# Editing a minibinder against a Uma2 family endonuclease

The target is a Uma2 family endonuclease from the Terrabacteria group.

Target sequence: MALLAPRADFYASGLPGAADVLLLVEVADRSARYDREVKLPRYRQAGIREVWLVDLEHDRLLAYRDPASDGYQVVQTVRRGETLTPLSFPDRPVAVSDILP

Starting binder: SKEEYEEEVFNKIVDTLLEDSKEMVKRGEKNPAPVLIVKKDKKTGEETAYFIYFPIEEPKKADFTIEDIVNQ

A model of the two together, with the target as the first chain:
């Protein structure tokens, strides 16, 4: 899932850039290693500001923030009973127990 | 299924983050924040992207995917 910044034309006039992506969410059942090793480097290289990986195998969420040339500089791991707040929505904490099965 | 779970999770995240947009829709105002959802075909691995608007009536197919955004 990708949550895009508002644009009056609903992106009809052109492809969104990485800067238009406010939050990208990946759900990984058994693919968490592939998502971290293949997909996440591509998101970082494009400059996607925040990626959430829902790691079902390990019952956790990972938030990746501050993309740089050598990786995301901020990595936050959260579990049940904790919240995760997107950078673009600082007043909207999301309960991890609402996301995990 | 995983697809049903992913959709449920995405809906919960969207509902939490876009509560102000839901109030705009209740007043009859246009929702300014489209959500892009990517679905993956389990058999082929093909990905298809859809725009969702509030209120959600019918997803609109997008001409691009997450891969297009990251690859420019």
């Amino acid at each position: 899932m990708a949550l895009l910044a508002p644009r009056a034309d609903f992106y009809a006039s052109g492809l969104p850039g990485a800067a238009d992506v406010l939050l990208l969410v990946e759900v990984a059942d058994r693919s968490a290693r592939y998502d971290r090793e293949v997909k996440l480097p591509r998101y970082r290289q494009a400059g996607i500001r925040e990626v959430w990986l829902v790691d079902l195998e390990h019952d956790r969420l990972l938030a990746y923030r501050d993309p740089a040339s050598d990786g995301y500089q901020v990595v936050q791991t959260v579990r049940r009973g904790e919240t995760l707040t997107p950078l673009s929505f600082p007043d909207r904490p999301v309960a991890v127990s609402d996301i995990l099965p | 299924s995983k697809e049903e779970y992913e959709e449920e999770v995405f809906n919960k995240i969207v509902d939490t983050l876009l509560e102000d947009s839901k109030e705009m829709v209740k007043r009859g105002e246009k929702n300014p924040a489209p959500v892009l959802i990517v679905k993956k075909d389990k058999k082929t691995g093909e990905e298809t992207a859809y725009f969702i608007y509030f209120p959600i009536e019918e997803p609109k197919k997008a001409d691009f995917t997450i891969e297009d955004i990251v690859n420019q």

All structures and binding effects here are computational predictions, not experimental measurements.

## Round 1: F51Y and Q72I

The starting design served as the current lead. Its strand residue F51 rested on target Y11, while Q72, at the chain's end, grazed target L15. With F51Y and Q72I, the predicted interaction kept its strength. Y51 still met Y11, probably because the aromatic ring was preserved, and I72 settled against L15 without evident benefit. Neither edit was kept.

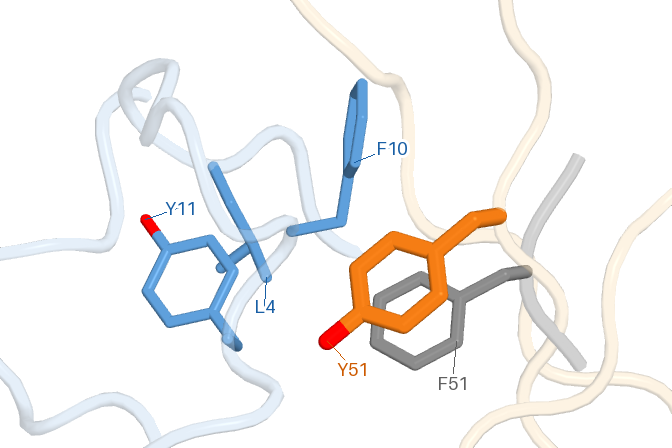
F51Y near target L4, F10 and Y11, with the old side chain gray, the new one orange and target residues blue. The close-ups each come from a single predicted structure, whose polar contacts are dashed; a bond that most other predictions lack is treated as absent in the text.

## Round 2: L17H and Q72N

L17, in the binder's first helix, lay against target P86, F89 and V94, and Q72 brushed L15. Together, L17H and Q72N seemed unfavorable to predicted binding. The variant had no reliable pose. Polar histidine may suit that greasy patch poorly, though the shorter residue at 72 could also have contributed.

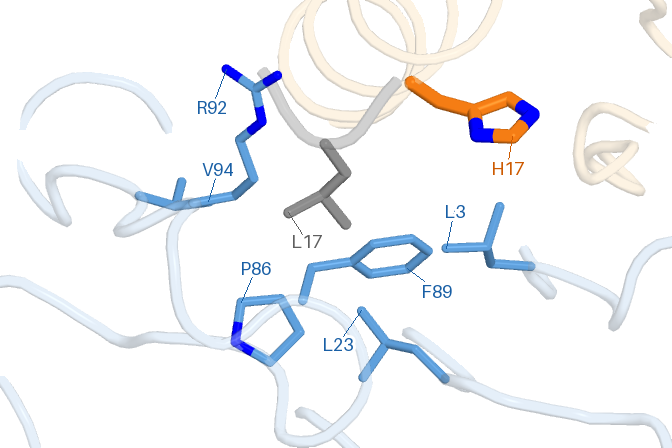
L17H beside target L3, P86, F89 and V94.

## Round 3: F64V and I66H

The binder's loop residue F64 covered target Y11, L15 and P16, and I66, in the second helix, touched target A2 and L24. In this binder, F64V with I66H reduced predicted binding. The complex could not be modelled with confidence. Losing a broad ring and putting a polar group against L24 are both plausible causes.

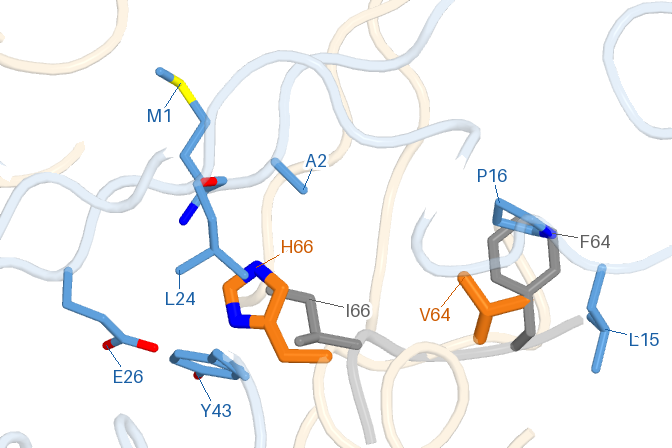
F64V and I66H among target A2, L15, P16 and L24.

## Round 4: Y5W, V14D and L17I

These edits all fell in the first helix. Y5 touched target V27, L56 and P101 and hydrogen-bonded to the backbone of I99. V14 had no steady partner, and L17 sat on the F89 patch.

Predicted binding deteriorated sharply against the current lead, and no trustworthy pose emerged. Tryptophan is bulkier and lacks tyrosine's hydroxyl, while aspartate and isoleucine both favor helices less than leucine does. Any of the edits could have been responsible.

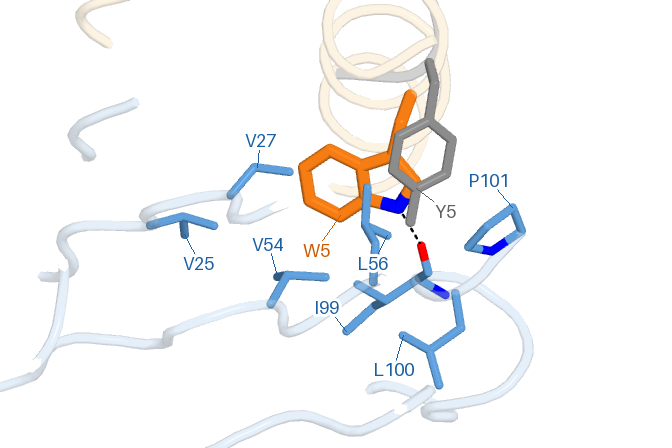
Y5W near target V27, L56, I99 and P101.

## Round 5: K2E, I13A and E58P

In the first helix, K2 leaned on target D29, and I13 nestled among target M1, V25, W52 and I99. The loop residue E58 made no lasting contact. The K2E, I13A and E58P variant was modelled as a much weaker binder, with an uncertain placement. Alanine probably left a hydrophobic hollow unfilled, although glutamate facing acidic D29, or proline stiffening the loop, may also have hurt.

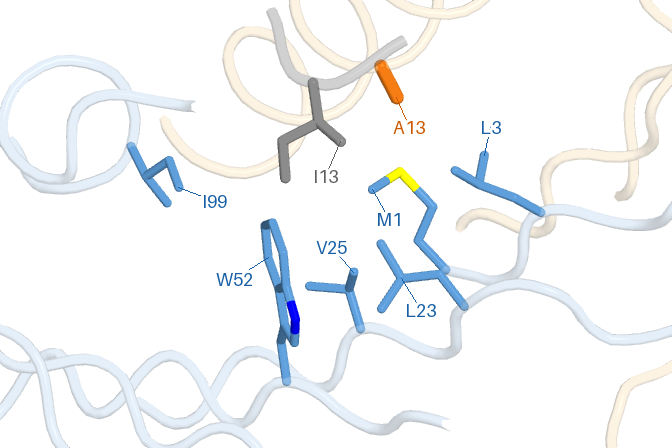
I13A with target M1, V25, W52 and I99.

## Round 6: F64Y and V70T

Binder F64 spanned target Y11, L15 and P16, while V70, in the second helix, touched target Y43. With F64Y and V70T, predicted affinity was maintained. Y64 held L15 and P16 but left Y11, and T70 reached A46 and I48 as well as Y43. Both edits roughly preserve shape, which may explain the tolerance. The current lead stayed.

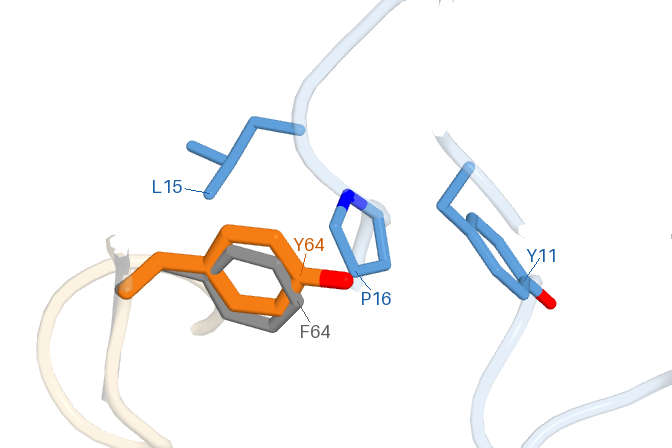
F64Y beside target Y11, L15 and P16.

## Round 7: V9Y and L17Q

In the first helix, V9 touched target I99, and L17 met P86, F89 and V94. The predicted interaction of the V9Y and L17Q variant lost a great deal of strength. No dependable pose was found. Tyrosine may have crowded the space at 9, or glutamine's amide may have been a poor match for the nonpolar patch.

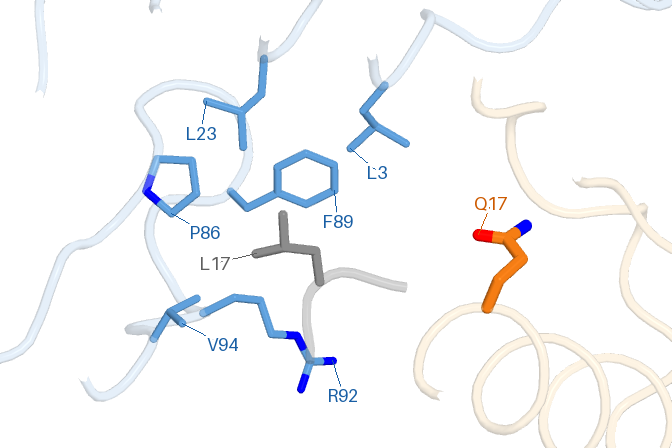
L17Q, with the variant laid onto the earlier design's pose, near target P86, F89 and V94.

## Round 8: F10W, E19K and I66V

In the first helix, F10 touched target M1 and E19 formed a salt bridge with target R92. I66 lay on A2 and L24. The combination of F10W, E19K and I66V seemed inconsequential for predicted binding and was not kept.

W10 added V25, V66 retained only L24, and K19 lost the bridge, while binder K2 gained one with D29. Either the E19 bridge mattered little or the gains offset its loss.

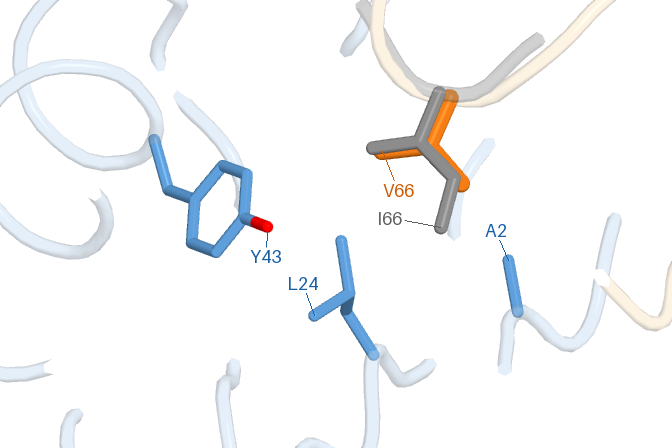
I66V near target A2, L24 and Y43.

## Round 9: V9A and P32E

Binder V9 rested on target I99, and the loop residue P32 skimmed target P6. V9A with P32E did not appreciably alter predicted binding. A9 only grazed I99, and E32 lightly touched P6 and target F10. Position 9 apparently could afford to be small. The starting design remained the current lead.

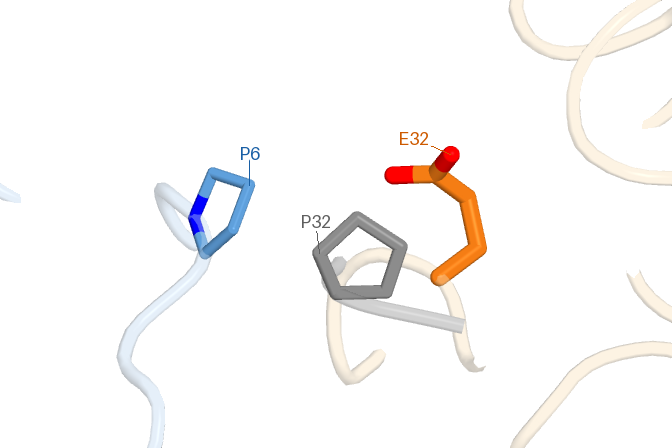
P32E next to target P6.

## Round 10: D20F and V70I

D20, in the first helix, formed a salt bridge with target R92, and V70 touched target Y43. With D20F and V70I, predicted binding improved greatly, and this variant became the current lead.

F20 lay against target L3, P86, F89 and V94, while I70 spread across R42, Y43, A46 and I48. Binder Y5 also changed partners, hydrogen-bonding to target R80 and the backbone of P101. Burying nonpolar surface was probably worth more than an exposed salt bridge, though the credit cannot be divided between the edits.

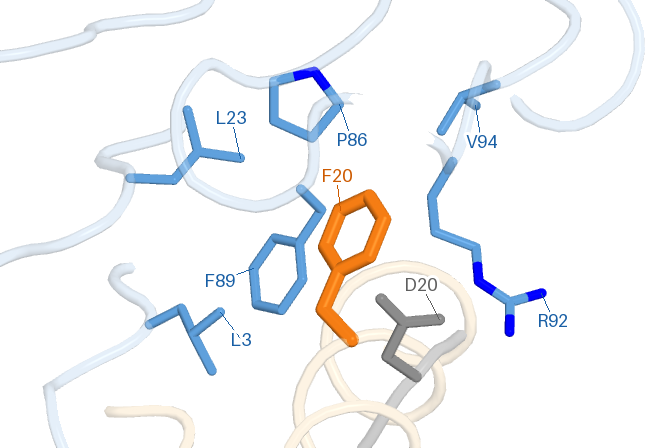
D20F, with the old binder laid onto the new pose, among target L3, P86, F89, R92 and V94.

## Round 11: F20R and I66W

In the current lead, F20 occupied the patch around target F89, and I66 touched target L24 and Y43. The F20R and I66W variant came out as a far weaker binder in the model.

The pose shifted. R20 left the patch for target R92, another positive residue, and Y5 lost its hydrogen bonds to R80 and P101. W66 added A2 and V21. Uncovering the hydrophobic patch likely cost dearly, though tryptophan's bulk may also have displaced the binder.

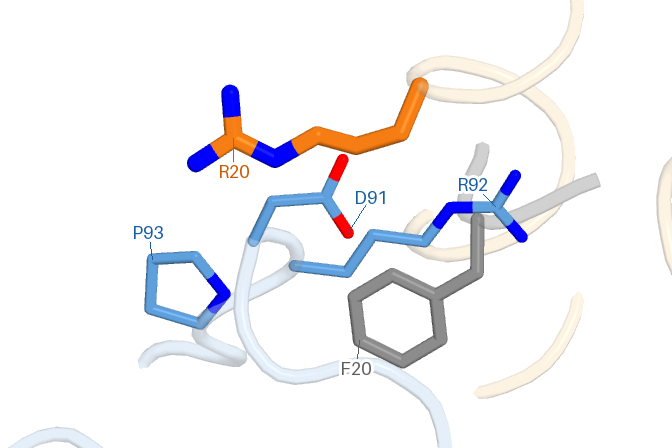
F20R, with the old binder laid onto the new pose, near target D91, R92 and P93.

## Round 12: L17A, S21D and I69N

Binder L17 now touched target V25, and S21, a helical turn along, grazed target L3. I69, in the second helix, lay on target P16 and V21. With L17A, S21D and I69N, predicted affinity fell steeply, leaving no credible pose. Each edit removed hydrophobic bulk or added polarity beside nonpolar residues, so all were suspects.

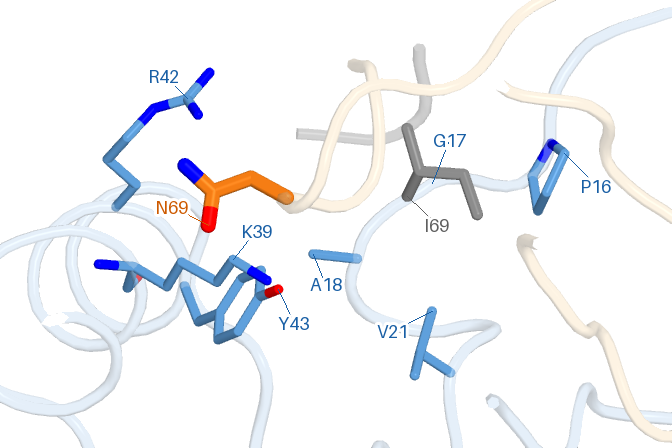
I69N, with the variant laid onto the earlier design's pose, near target P16, G17 and V21.

## Round 13: E8F and Q72E

E8, in the first helix, touched target P101. Q72 now lay on target L15 and hydrogen-bonded to the backbone of P16. With E8F and Q72E, the predicted interaction lost strength against the current lead.

F8 still met P101, but E72 hardly reached L15 and lost the hydrogen bond, as expected for a side chain unable to donate one to a carbonyl. Y5's bonds to R80 and P101 also vanished, so either end of the binder could explain the decline.

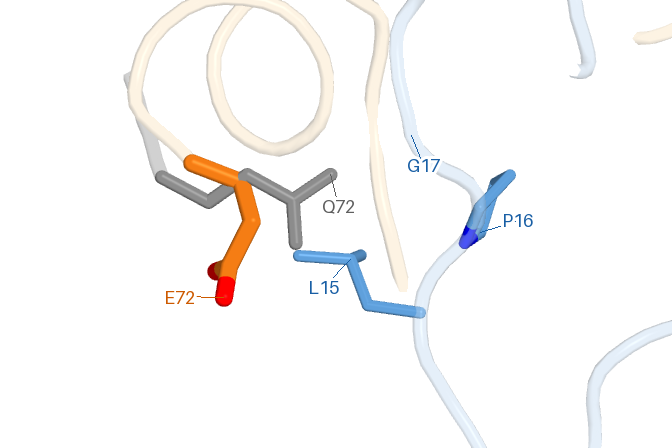
Q72E beside target L15, P16 and G17.

## Round 14: E8Q, F20M and E23D

Along the first helix, E8 touched target P101, F20 covered the F89 patch, and E23 touched F89 and formed a salt bridge with R92, close to acidic target D91. E8Q, F20M and E23D together seemed to make little difference to predicted binding.

Q8 and D23 kept the main contacts, and M20 met L3, L23, P86 and F89. This suggests that position 20 needs hydrophobic bulk more than aromaticity. The current lead was retained.

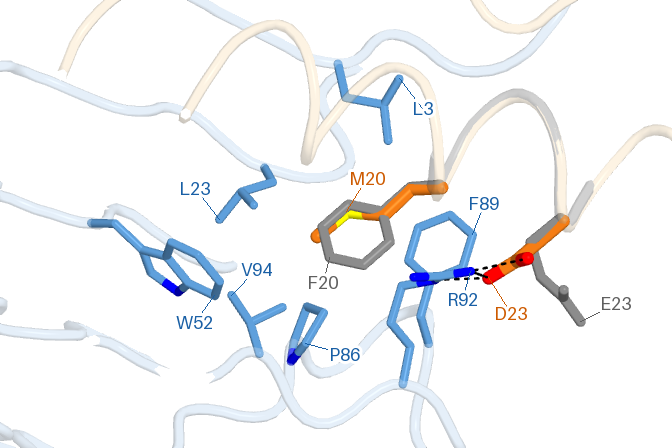
F20M and E23D with target L3, L23, P86, F89 and R92.

## Round 15: K61R and E67D

The binder's loop residue K61 had no steady partner, while E67, in the second helix, formed a salt bridge with target R42. K61R with E67D left predicted binding essentially unchanged. Neither new residue held a target contact. Aspartate was presumably too short to reach R42, and the bridge appeared dispensable. Neither edit was carried forward.

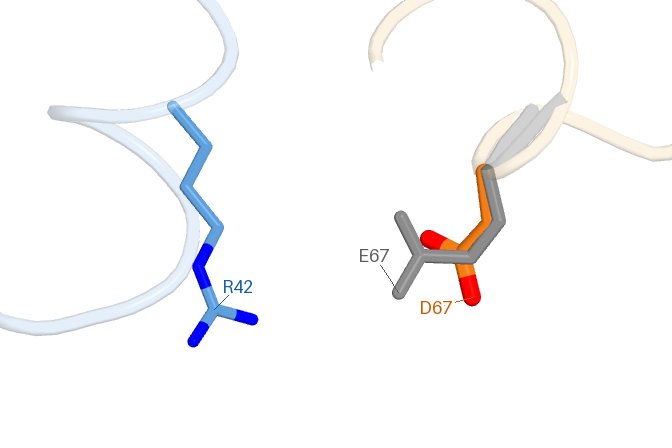
E67D near target R42.

## Round 16: T16I, F54Y and I56G

T16, in the first helix, touched target V94, while the binder's loop residues F54 and I56 made no consistent contact. With T16I, F54Y and I56G, predicted binding improved, and all three edits entered the current lead.

I16 met both V94 and I99, and nearby binder V14 and L17 picked up target M1. Swapping a hydroxyl for hydrocarbon plausibly suited this nonpolar surface. Y54 and G56 stayed clear of the target, but could have helped indirectly.

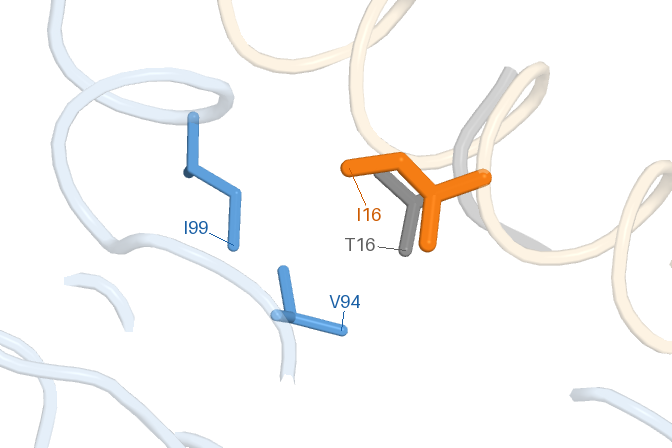
T16I against target V94 and I99.

## Round 17: E19Q, Y53E and N71D

Binder E19 no longer had a steady partner. The loop residue Y53 lay on target F10 and hydrogen-bonded to its backbone, and N71, in the second helix, hydrogen-bonded to target R42. The E19Q, Y53E and N71D variant was modelled as about equal to the current lead, and was not kept.

Q19 stayed free, E53 touched F10 without the hydrogen bond, and D71 formed a salt bridge with R42. These polar changes may have been minor or cancelled out.

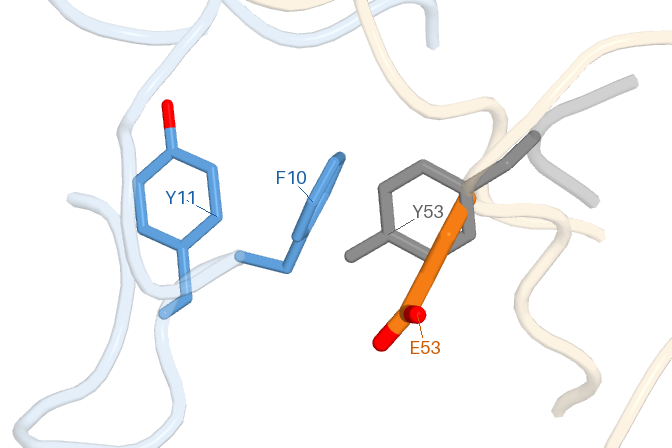
Y53E beside target F10 and Y11.

## What this target wants from a binder

The best design came from round 16 and carried T16I, D20F, F54Y, I56G and V70I. Its predicted binding was far better than the start's, with a confidently modelled interface.

Final binder: SKEEYEEEVFNKIVDILLEFSKEMVKRGEKNPAPVLIVKKDKKTGEETAYFIYYPGEEPKKADFTIEDIINQ

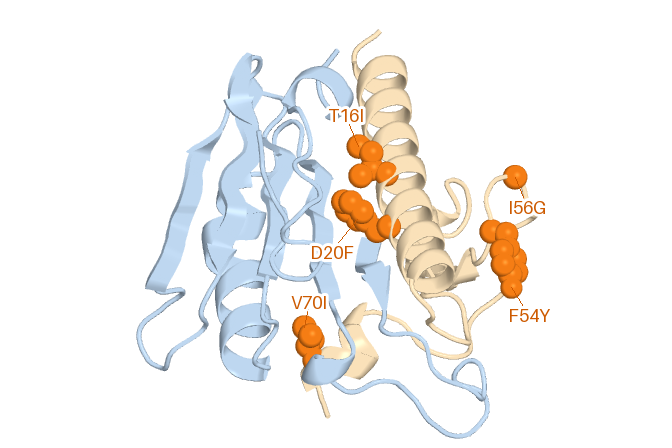
The final complex, with the target pale blue, the binder pale orange and side chains that differ from the start as orange spheres.

The predictions favor a continuous hydrophobic face on the binder's first helix. A large nonpolar residue at 20, phenylalanine or methionine, covered target L3, P86 and F89. I13, I16 and L17 extended that face over target M1, V25, V94 and I99. Every variant that replaced L17 fared worse, even with isoleucine, although each carried other edits.

On the other side of the interface, the predictions favor an aromatic ring at 64 over target L15 and P16, a medium aliphatic residue at 66, and isoleucines at 69 and 70 against target V21, Y43 and I48. Binder L36 also paired its backbone with target A2, and Y5 and Q72 supplied hydrogen bonds that appear worth preserving.

The models argue against putting charged or strongly polar groups at 17, 20 or 69, shrinking I13, or forcing large rings into 9 or 66, though these lessons all come from combined edits. Salt bridges to target R42 and R92 came and went with little predicted effect, so well-fitted nonpolar contact looks like the better investment.